Fitting a nanobody to a Treponema pyrophosphokinase

A protein surface that mixes oily side chains with charged ones poses an awkward problem. A binder gains by shielding the oily parts from water, but it pays for any charge it buries without a partner. The site here, on 2-amino-4-hydroxy-6-hydroxymethyldihydropteridine pyrophosphokinase from Treponema, was such a mixture, with aromatic rings and prolines set among acids and bases, mostly in loops.

The target sequence: MTEMETVVLGLGSNRDSEDLTSMQILSGACRALSGFVNIRSWSGVYRTKAMYYENQNDFLNMVVCAETDLSPHRLLDKIHIVEARFGRDRTLEIRNGPRTLDIDIELFGFCRINEADLVVPHEKFGERAFVLKPLLDIFMECADVKEGGSSYLCGLPYDAAYVEKSLSLLAGQGIEKILDSADFRF

The starting nanobody: EVQLVESGGGLVKPGGSLRLSCAASGFTISGNVSAWFRQAPGKEREFVSKISSDGRTYYADSVKGRFTISRDNAKNSLYLQMNSLRAEDTAVYYCARIIRYPYVFLIIWGQGTLVTVSS

Computed backbone of the complex, before any changes:
């Protein structure tokens, strides 16, 4: 039996597709992800400014915490399929430009990987409020629930106290929650 | 110079109890995240329990309600009380220090102590 690992996925979208808004793209992405990972919790949705190009639409961002028996590389392969389904073409995108859907592996249990095509923890994990704030919300909701609600999150090297402190050091990254997790459906 | 030394392993019958100890030197347990991992023969090392620097405790689903992590800051020691032991708990148990940086984490391992749960 392959052991289950806890993973943290960051999702972002700042461009509608032909048929779907960015919010609908995030919902469809979570539905697609549920076909190969066991989604245990998800954050609300946040609006953030694009970090590298001033004249882009704001991003919608969220975080999903899940369990998987996939390897990190297999998970990445499946993530690329989901991104392609929602119109991301990596050969046509400029670096850090507009994206219909972007899914990053932020954390994968206690795994550390540093390869050309895969870095885990994500190389910018601790630099982005649009990852840390949604993740903190998930941790804080579970930390407020007695022991039954948060056991899978303990399979990560980071916890609420660390994320809260790291987030406090990221002044000036404008983000705004626009949808509570309880209202997000997929 | 940083050392973690486990003790307290042994043979126990199903349903029994053991208390593992981990003596730390070269760093202060209270200022760090400390954890227990285990590795059964032929399997990968897996997370068991951790205690954060602020004292919150966390458990893997497979041990929740049966195992209790604690620390004694005066003795600079970490403990794992294991109750209601089952055959699947048979493993080498490792004490670990988790050092966190914004973009990477490191795990410093002890040498391990064997726990065998068998009739």
């Amino acid at each position: 039996m392959t052991e289950m690992e806890t993973v943290v996925l960051g999702l972002g979208s700042n461009r509608d597709s032909e048929d779907l808004t960015s919010m609908q793209i995030l919902s469809g992405a979570c539905r697609a992800l549920s076909g190969f990972v066991n989604i245990r919790s998800w954050s609300g949705v946040y609006r953030t400014k694009a970090m590298y190009y001033e004249n882009q639409n704001d991003f919608l961002n969220m975080v999903v915490c899940a369990e998987t028996d996939l390897s990190p590389h297999r998970l990445l392969d499946k993530i690329h399929i989901v991104e392609a389904r929602f119109g991301r073409d990596r050969t046509l995108e400029i670096r850090n430009g507009p994206r219909t859907l972007d899914i990053d592996i932020e954390l994968f249990g206690f795994c550390r990987i540093n390869e050309a095509d895969l870095v885990v923890p994500h190389e910018k994990f601790g630099e982005r409020a649009f990852v840390l704030k949604p993740l903190l919300d998930i941790f804080m909701e579970c930390a407020d629930v007695k022991e039954g609600g948060s056991s899978y999150l303990c399979g990560l090297p980071y916890d609420a106290a660390y994320v809260e402190k790291s987030l406090s050091l990221l002044a000036g990254q404008g983000i705004e929650k626009i949808l509570d997790s309880a209202d997000f459906r997929f | 110079e940083v050392q973690l030394v486990e003790s307290g392993g042994g043979l126990v019958k199903p349903g029994g109890s053991l208390r593992l100890s981990c003596a730390a030197s070269g760093f202060t347990i209270s200022g760090n995240v400390s954890a227990w991992f285990r590795q059964a023969p032929g399997k990968e090392r897996e997370f068991v329990s951790k205690i954060s620097s602020d004292g919150r405790t966390y458990y893997a689903d497979s041990v929740k309600g049966r195992f209790t992590i604690s620390r004694d800051n005066a003795k600079n020691s970490l403990y794992l009380q294991m109750n209601s032991l089952r055959a699947e708990d048979t493993a080498v148990y490792y004490c670990a220090r988790i050092i966190r940086y914004p973009y990477v984490f490191l795990i410093i391992w002890g040498q391990g102590t064997l726990v065998t749960v068998s009739s």

All structures and binding effects here were computed rather than measured, and they may be mistaken. Residues are numbered sequentially along each chain, not by an antibody scheme. Each variant carried swaps in the current lead, the best nanobody so far, whose binding loops are called CDR1, CDR2 and CDR3.

The first variant put serine in place of Arg100, a CDR3 residue that lay against the target's Pro157, Tyr158 and Tyr162 and formed a salt bridge with its Asp159. Once the swap was made, the predicted interaction was weakened. No reliable bound structure emerged, but serine is short and neutral, so it probably gave up both the packing and the charge pairing.

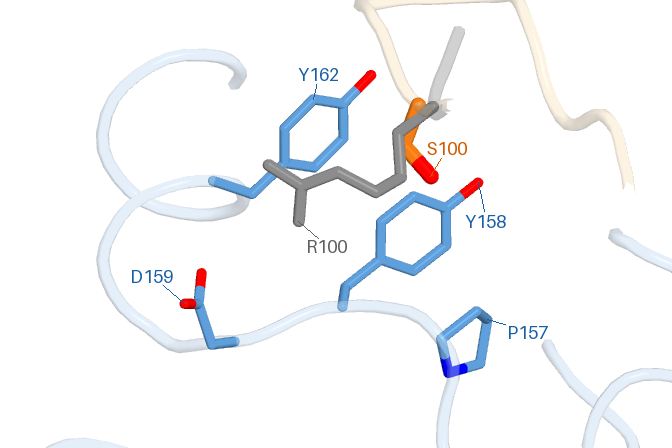
Serine in place of Arg100 is shown near the target's Pro157, Tyr158, Asp159 and Tyr162, with the old side chain gray, the new one orange and target residues blue. In every panel, a dashed line is a polar contact in that particular model; the text goes by what most predictions agree on, which may be fewer bonds.

Next came glutamate in place of Asp54 in CDR2 and leucine in place of Ile98 in CDR3. Asp54 had only grazed the target's Ala161, while Ile98 rested on its Phe110. The computed change in binding was a decrease. The complex could not be modelled with confidence. Leucine's different branching may have suited Phe110 less well, though either swap could have been responsible.

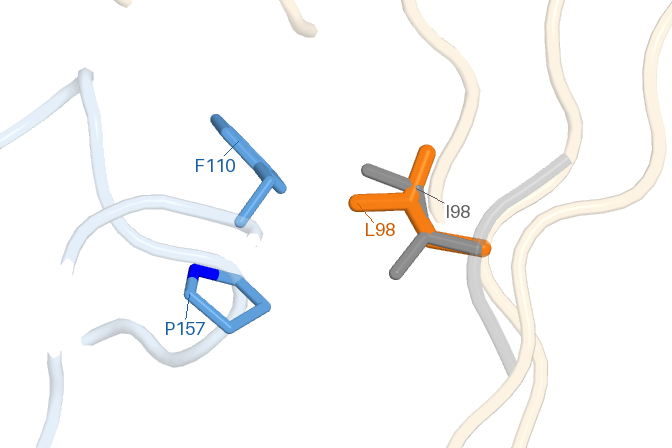
Leucine in place of Ile98 is laid onto the earlier design's pose, beside the target's Phe110 and Pro157.

Methionine in place of Asp54 was then paired with tryptophan in place of Phe105. Unlike the peripheral Asp54, this CDR3 phenylalanine nestled among the target's Phe110, Cys111, Arg112, Pro121 and Pro157, its backbone hydrogen-bonded to Arg112. Predicted affinity went down. The variant's placement was uncertain, and crowding by the larger ring is only one possible cause.

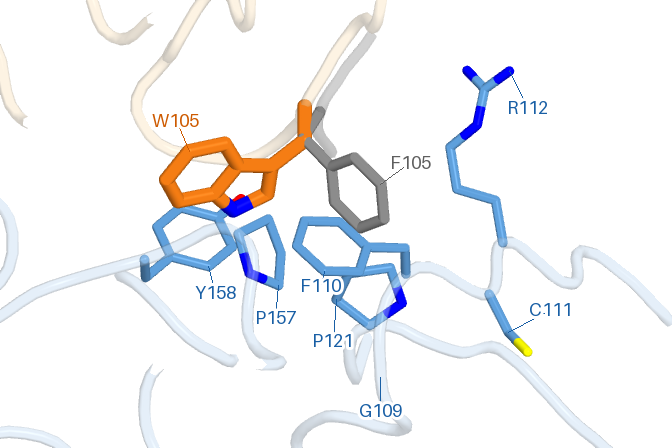
Tryptophan in place of Phe105 is overlaid on the earlier pose, among the target's Phe110, Cys111, Arg112, Pro121 and Pro157.

Another variant carried tyrosine in place of Arg100 and proline in place of Val104, both in CDR3. The arginine had paired with the target's Asp159, while the valine touched the target's Arg112 and made a backbone hydrogen bond to its Tyr158. With these swaps, the modelled interaction was strengthened, and this became the current lead.

Tyr100 lay against the target's Tyr158 and Tyr162 and hydrogen-bonded to its Pro157 backbone. Pro104 met the target's Pro121 and kept the bond to Tyr158. The nanobody's Val33, Ser52 and Ser53 picked up contacts with Asp159, while its Tyr101, Pro102 and Tyr103 lost earlier hydrogen bonds. Proline may have stiffened the loop in a useful shape, but neither swap was tested alone.

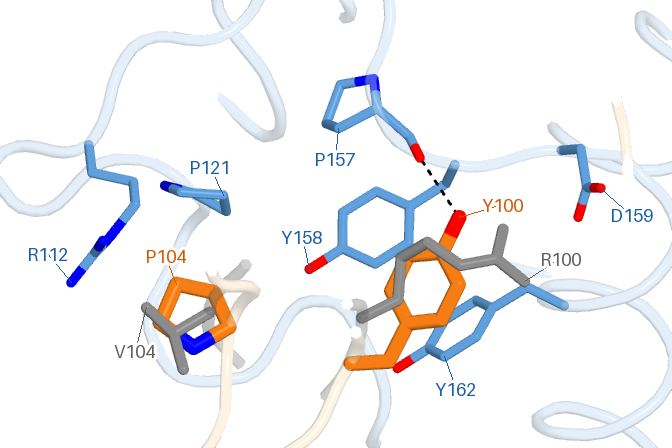
Tyrosine in place of Arg100 and proline in place of Val104 appear with the target's Arg112, Pro121, Pro157, Tyr158, Asp159 and Tyr162.

Histidine in place of Tyr103 followed, together with leucine in place of Phe105. In CDR3, Tyr103 had touched the target's Glu123 and hydrogen-bonded to its backbone at His122 and Phe125, while Phe105 occupied the pocket around the target's Phe110 and Pro121. The predicted effect on binding was a large decrease, and no dependable pose was found. Shrinking both aromatic residues probably left too little to fill the interface.

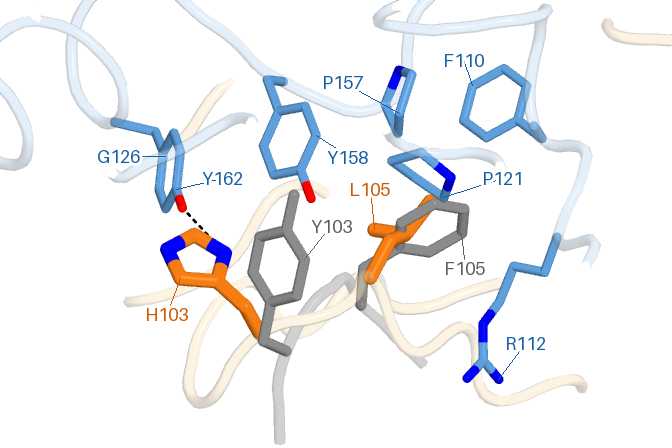
Leucine in place of Phe105 and histidine in place of Tyr103 are drawn with the target's Phe110, Arg112, Pro121, Pro157 and Tyr158.

The next pairing was tyrosine in place of Val33 and glutamine in place of Tyr103. Val33, in CDR1, had leaned on the target's Asp159, and Tyr103 had reached the target's backbone. Predicted affinity fell sharply. The model left the new contacts unresolved. Added bulk at position 33, the missing ring at 103, or both could have been the cause.

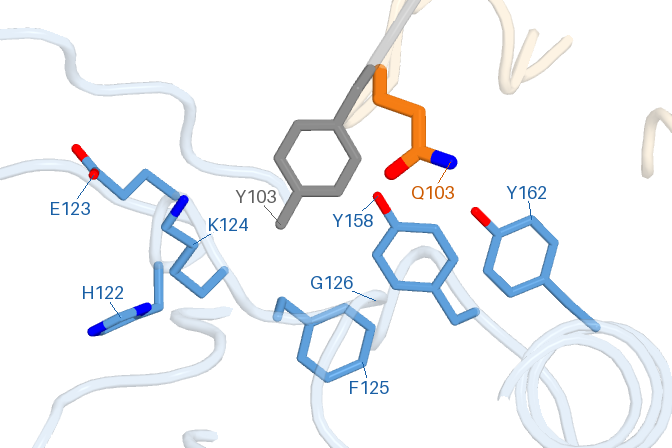
Glutamine in place of Tyr103 is shown near the target's His122, Glu123, Phe125 and Tyr158.

A single swap put glutamate in place of Leu106, a CDR3 residue that only brushed the target's Arg112. Once it was made, the predicted interaction grew stronger, and the variant became the current lead. Glu106 formed a salt bridge with Arg112, which suggests that an acid suited this positive neighbor better than an oily side chain did. Elsewhere, the nanobody's Tyr58 gained contact with the target's Asp159 as Val33 and Ser53 lost theirs, and Tyr100 settled against the target's Pro157.

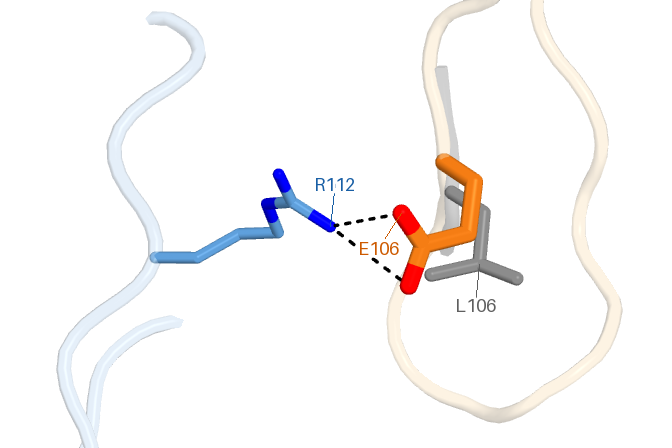
Glutamate in place of Leu106 appears beside the target's Arg112.

Glutamate in place of Ser52, in CDR2, was then combined with arginine in place of Tyr100. Ser52 had scarcely reached the target's Asp159, and Tyr100 had covered its Pro157, Tyr158 and Tyr162. The computed change in binding was an increase, so both swaps were carried forward.

Back at position 100, arginine kept tyrosine's contacts with the target's aromatic rings and Pro157 backbone, and it restored the salt bridge to Asp159. The nanobody's Lys50, Tyr101 and Tyr103 gained packing, although some other contacts were lost. Glu52 sat close to Asp159, where like charges should repel. Arginine therefore seems the likelier contributor, but this pair could not establish that.

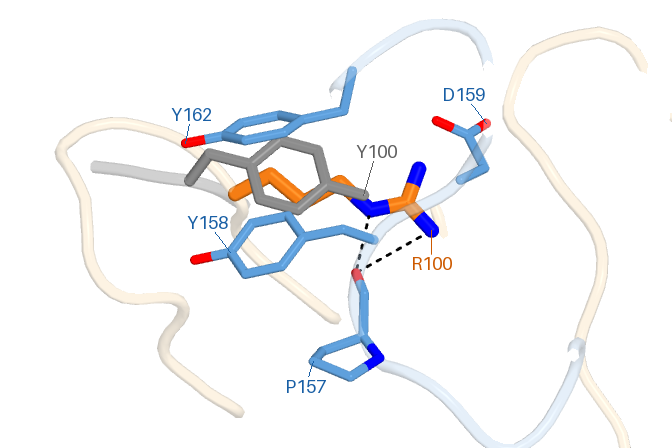
Arginine in place of Tyr100 is drawn with the target's Pro157, Tyr158, Asp159 and Tyr162.

The following variant had threonine in place of Tyr58 and lysine in place of Pro104. Tyr58, in CDR2, had covered the target's Cys154, and Pro104 had rested against its Arg112 and Pro121. Predicted affinity dropped steeply, with no trustworthy structure to inspect. Lysine may have loosened the loop or been repelled by Arg112, while threonine offered less surface to Cys154.

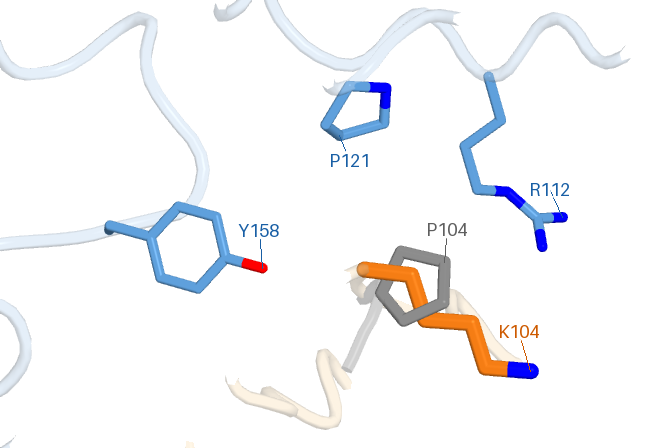
Lysine in place of Pro104 is shown with the target's Arg112, Pro121 and Tyr158.

Valine in place of Tyr58 came with methionine in place of Phe105, changing the ring on the target's Cys154 and the ring beside its Phe110 and Pro121. With both swaps made, the modelled interaction was severely undermined. No clear binding arrangement emerged. The replacements were still hydrophobic, so the broad, flat shape of a ring probably mattered at one or both positions.

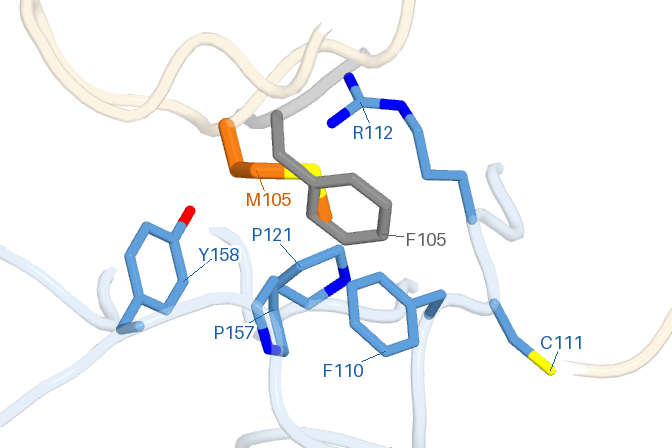
Methionine in place of Phe105 appears among the target's Phe110, Arg112, Pro121, Pro157 and Tyr158.

Glycine in place of Arg100 was tried alone, at the position that spanned the target's Tyr158, Asp159 and Tyr162. The predicted result was a large decrease in binding, and the nanobody could not be placed reliably. Glycine has no side chain to pack or pair, and its flexibility may also have unsettled CDR3.

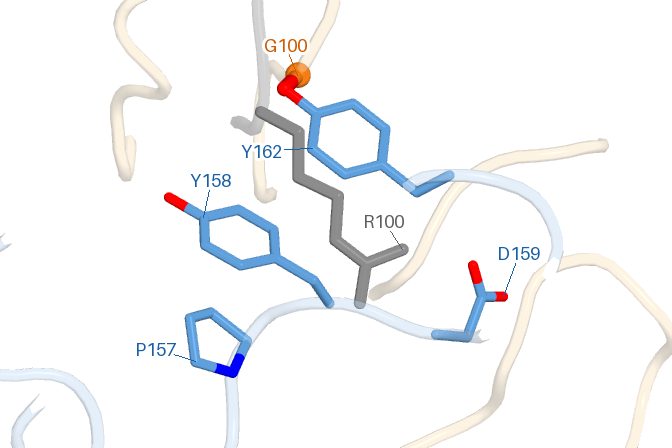
Glycine in place of Arg100 is shown beside the target's Pro157, Tyr158, Asp159 and Tyr162.

Histidine in place of Tyr103 then returned by itself. In the current lead, this tyrosine touched the target's Pro121, Phe125 and Tyr158 and hydrogen-bonded to its His122 backbone. Predicted affinity went down. Histidine kept the same packing partners but bonded to Tyr158 instead, suggesting that tyrosine's longer reach to the backbone was valuable.

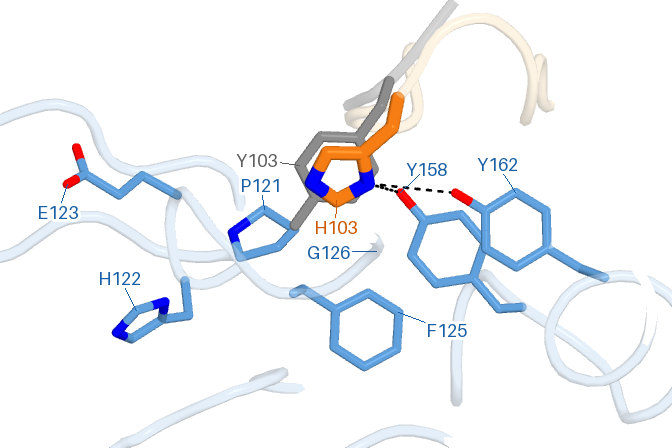
Histidine in place of Tyr103 is drawn with the target's Pro121, His122, Phe125 and Tyr158.

Serine in place of Asn32 was paired with proline in place of Ile98. Asn32, in CDR1, had no consistent partner on the target, whereas Ile98 lay on the target's Phe110. After these swaps, the predicted interaction was much weaker, and the bound geometry was uncertain. Proline may have distorted the base of CDR3, though an effect from position 32 could not be excluded.

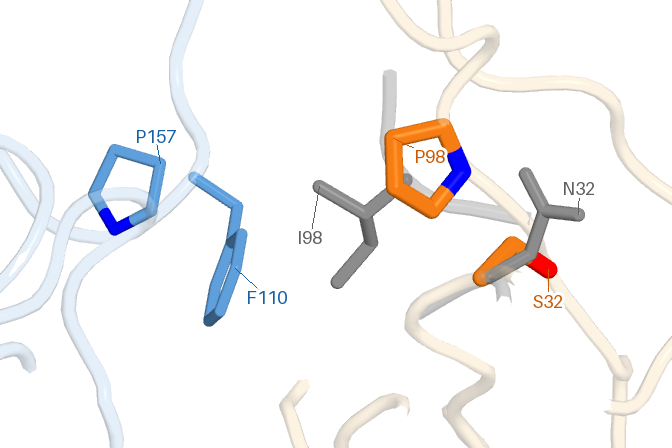
Proline in place of Ile98 and serine in place of Asn32 are laid onto the earlier pose, with the target's Phe110 and Pro157.

Another variant put glutamine in place of Glu52, the acid near the target's Asp159, and asparagine in place of Ile98, the neighbor of its Phe110. The computed change in binding was a large decrease. No convincing complex was obtained. A polar amide beside Phe110 plausibly cost more than any relief of charge repulsion could repay, though the swaps were not separated.

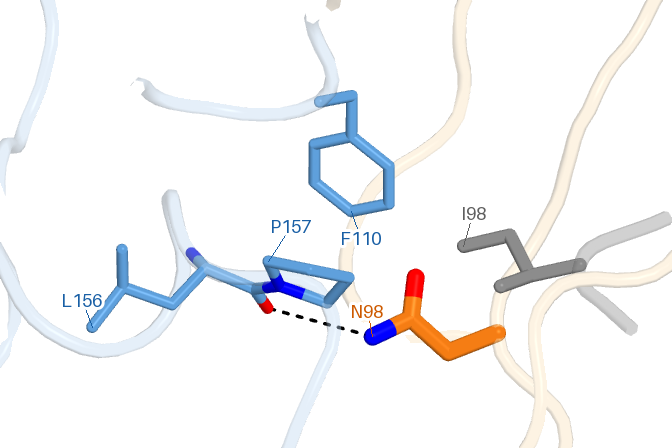
Asparagine in place of Ile98 appears near the target's Phe110, Leu156 and Pro157.

Arginine in place of Tyr101 changed a CDR3 ring that had rested on the target's Tyr162. Predicted affinity declined. Arginine still lay against Tyr162, while the nanobody's Tyr103 gained contact with the target's Glu123 and Pro104 lost contact with the target's Arg112. A flexible, charged chain may have matched Tyr162 less well than a second ring did.

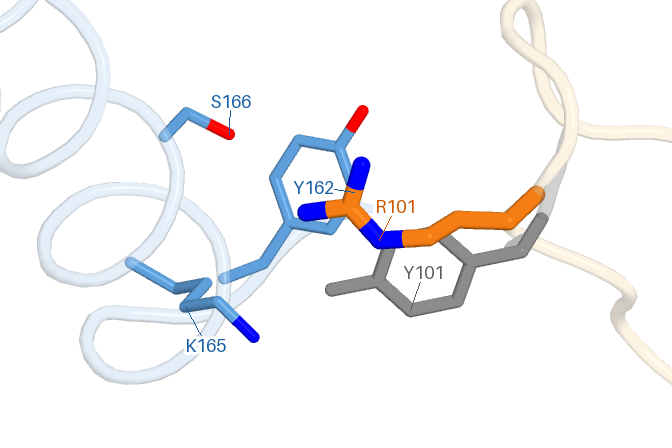
Arginine in place of Tyr101 is shown with the target's Tyr162, Lys165 and Ser166.

Arginine in place of Glu52 was tested with alanine in place of Glu106. Glu52 sat near the target's Asp159, while Glu106 by now made only glancing contact with its Arg112. Once both swaps were made, the predicted interaction was greatly weakened, leaving no reliable pose. The lead's contacts did not explain a loss this large, since arginine might have been expected to pair with Asp159.

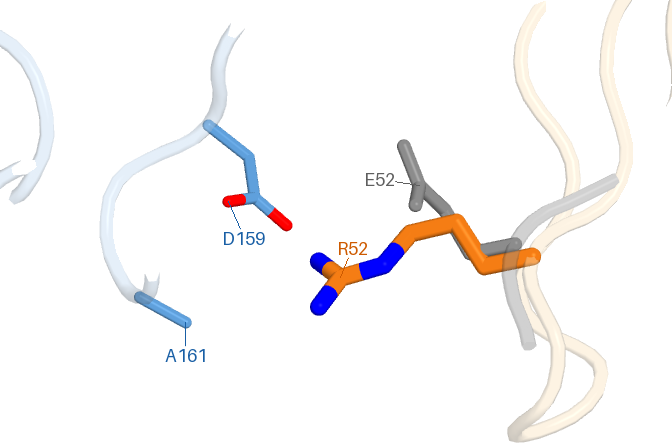
Arginine in place of Glu52 is overlaid on the earlier pose, near the target's Asp159 and Ala161.

Tyrosine in place of Thr57 was combined with methionine in place of Arg100. Thr57, in CDR2, had just skimmed the target's Gly149, while Arg100 engaged its Pro157, Tyr158, Asp159 and Tyr162. The computed change in binding was a decrease. Tyr57 reached the target's Glu147 and Gly148, and hydrogen bonds shifted around CDR2. Met100 still covered the target's two tyrosines but lacked the salt bridge and the bond to the Pro157 backbone, losses that may have outweighed the added contacts.

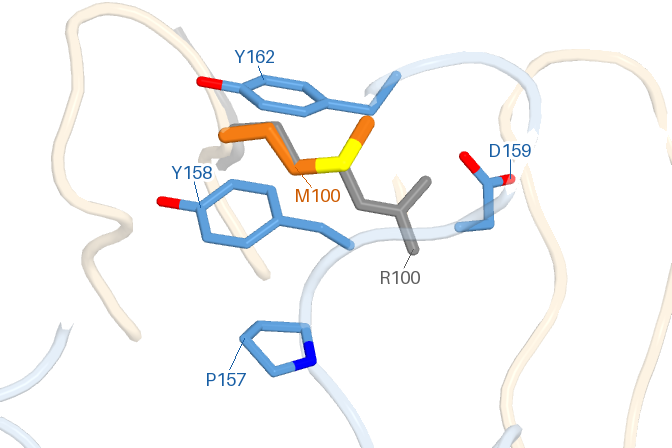
Methionine in place of Arg100 is drawn with the target's Pro157, Tyr158, Asp159 and Tyr162.

The best design overall had glutamate in place of Ser52, proline in place of Val104 and glutamate in place of Leu106, with arginine back at position 100. It was predicted to bind far better than the start, and its interface was modelled with confidence.

Its sequence: EVQLVESGGGLVKPGGSLRLSCAASGFTISGNVSAWFRQAPGKEREFVSKIESDGRTYYADSVKGRFTISRDNAKNSLYLQMNSLRAEDTAVYYCARIIRYPYPFEIIWGQGTLVTVSS

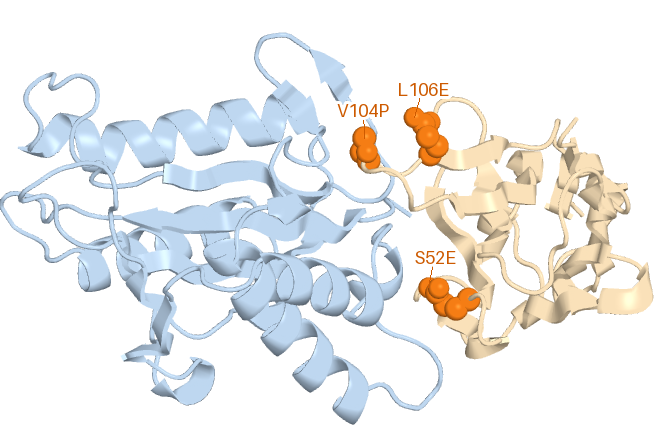
The whole final complex is shown with the target pale blue, the nanobody pale orange and the side chains that differ from the start as orange spheres.

The predictions favored a binder whose CDR3 covered the target's rings and prolines while satisfying the polar groups beside them. Position 105 did best as phenylalanine, among the target's Phe110, Arg112, Pro121, Pro157 and Tyr158. Position 100 appeared to need a large side chain that could both pack and hydrogen-bond, with arginine also pairing with the target's Asp159. Tyrosines were preferred at 101 and 103, and an acid at 106 near the target's Arg112, although that salt bridge did not persist. Isoleucine at 98, proline at 104 and tyrosine at 58 completed the packing, alongside the nanobody's Phe37, Phe47 and Ile107 on the target's Phe110.

The predictions argued against small or purely oily residues at 100, a shorter side chain at 103, a positive charge at 101 or 104, a polar residue or proline at 98, and replacing the rings at 58 and 105. The evidence for positions 58, 98, 104 and 105 came only from paired swaps, so those preferences are less certain, and the value of Glu52 beside a like charge remained unclear.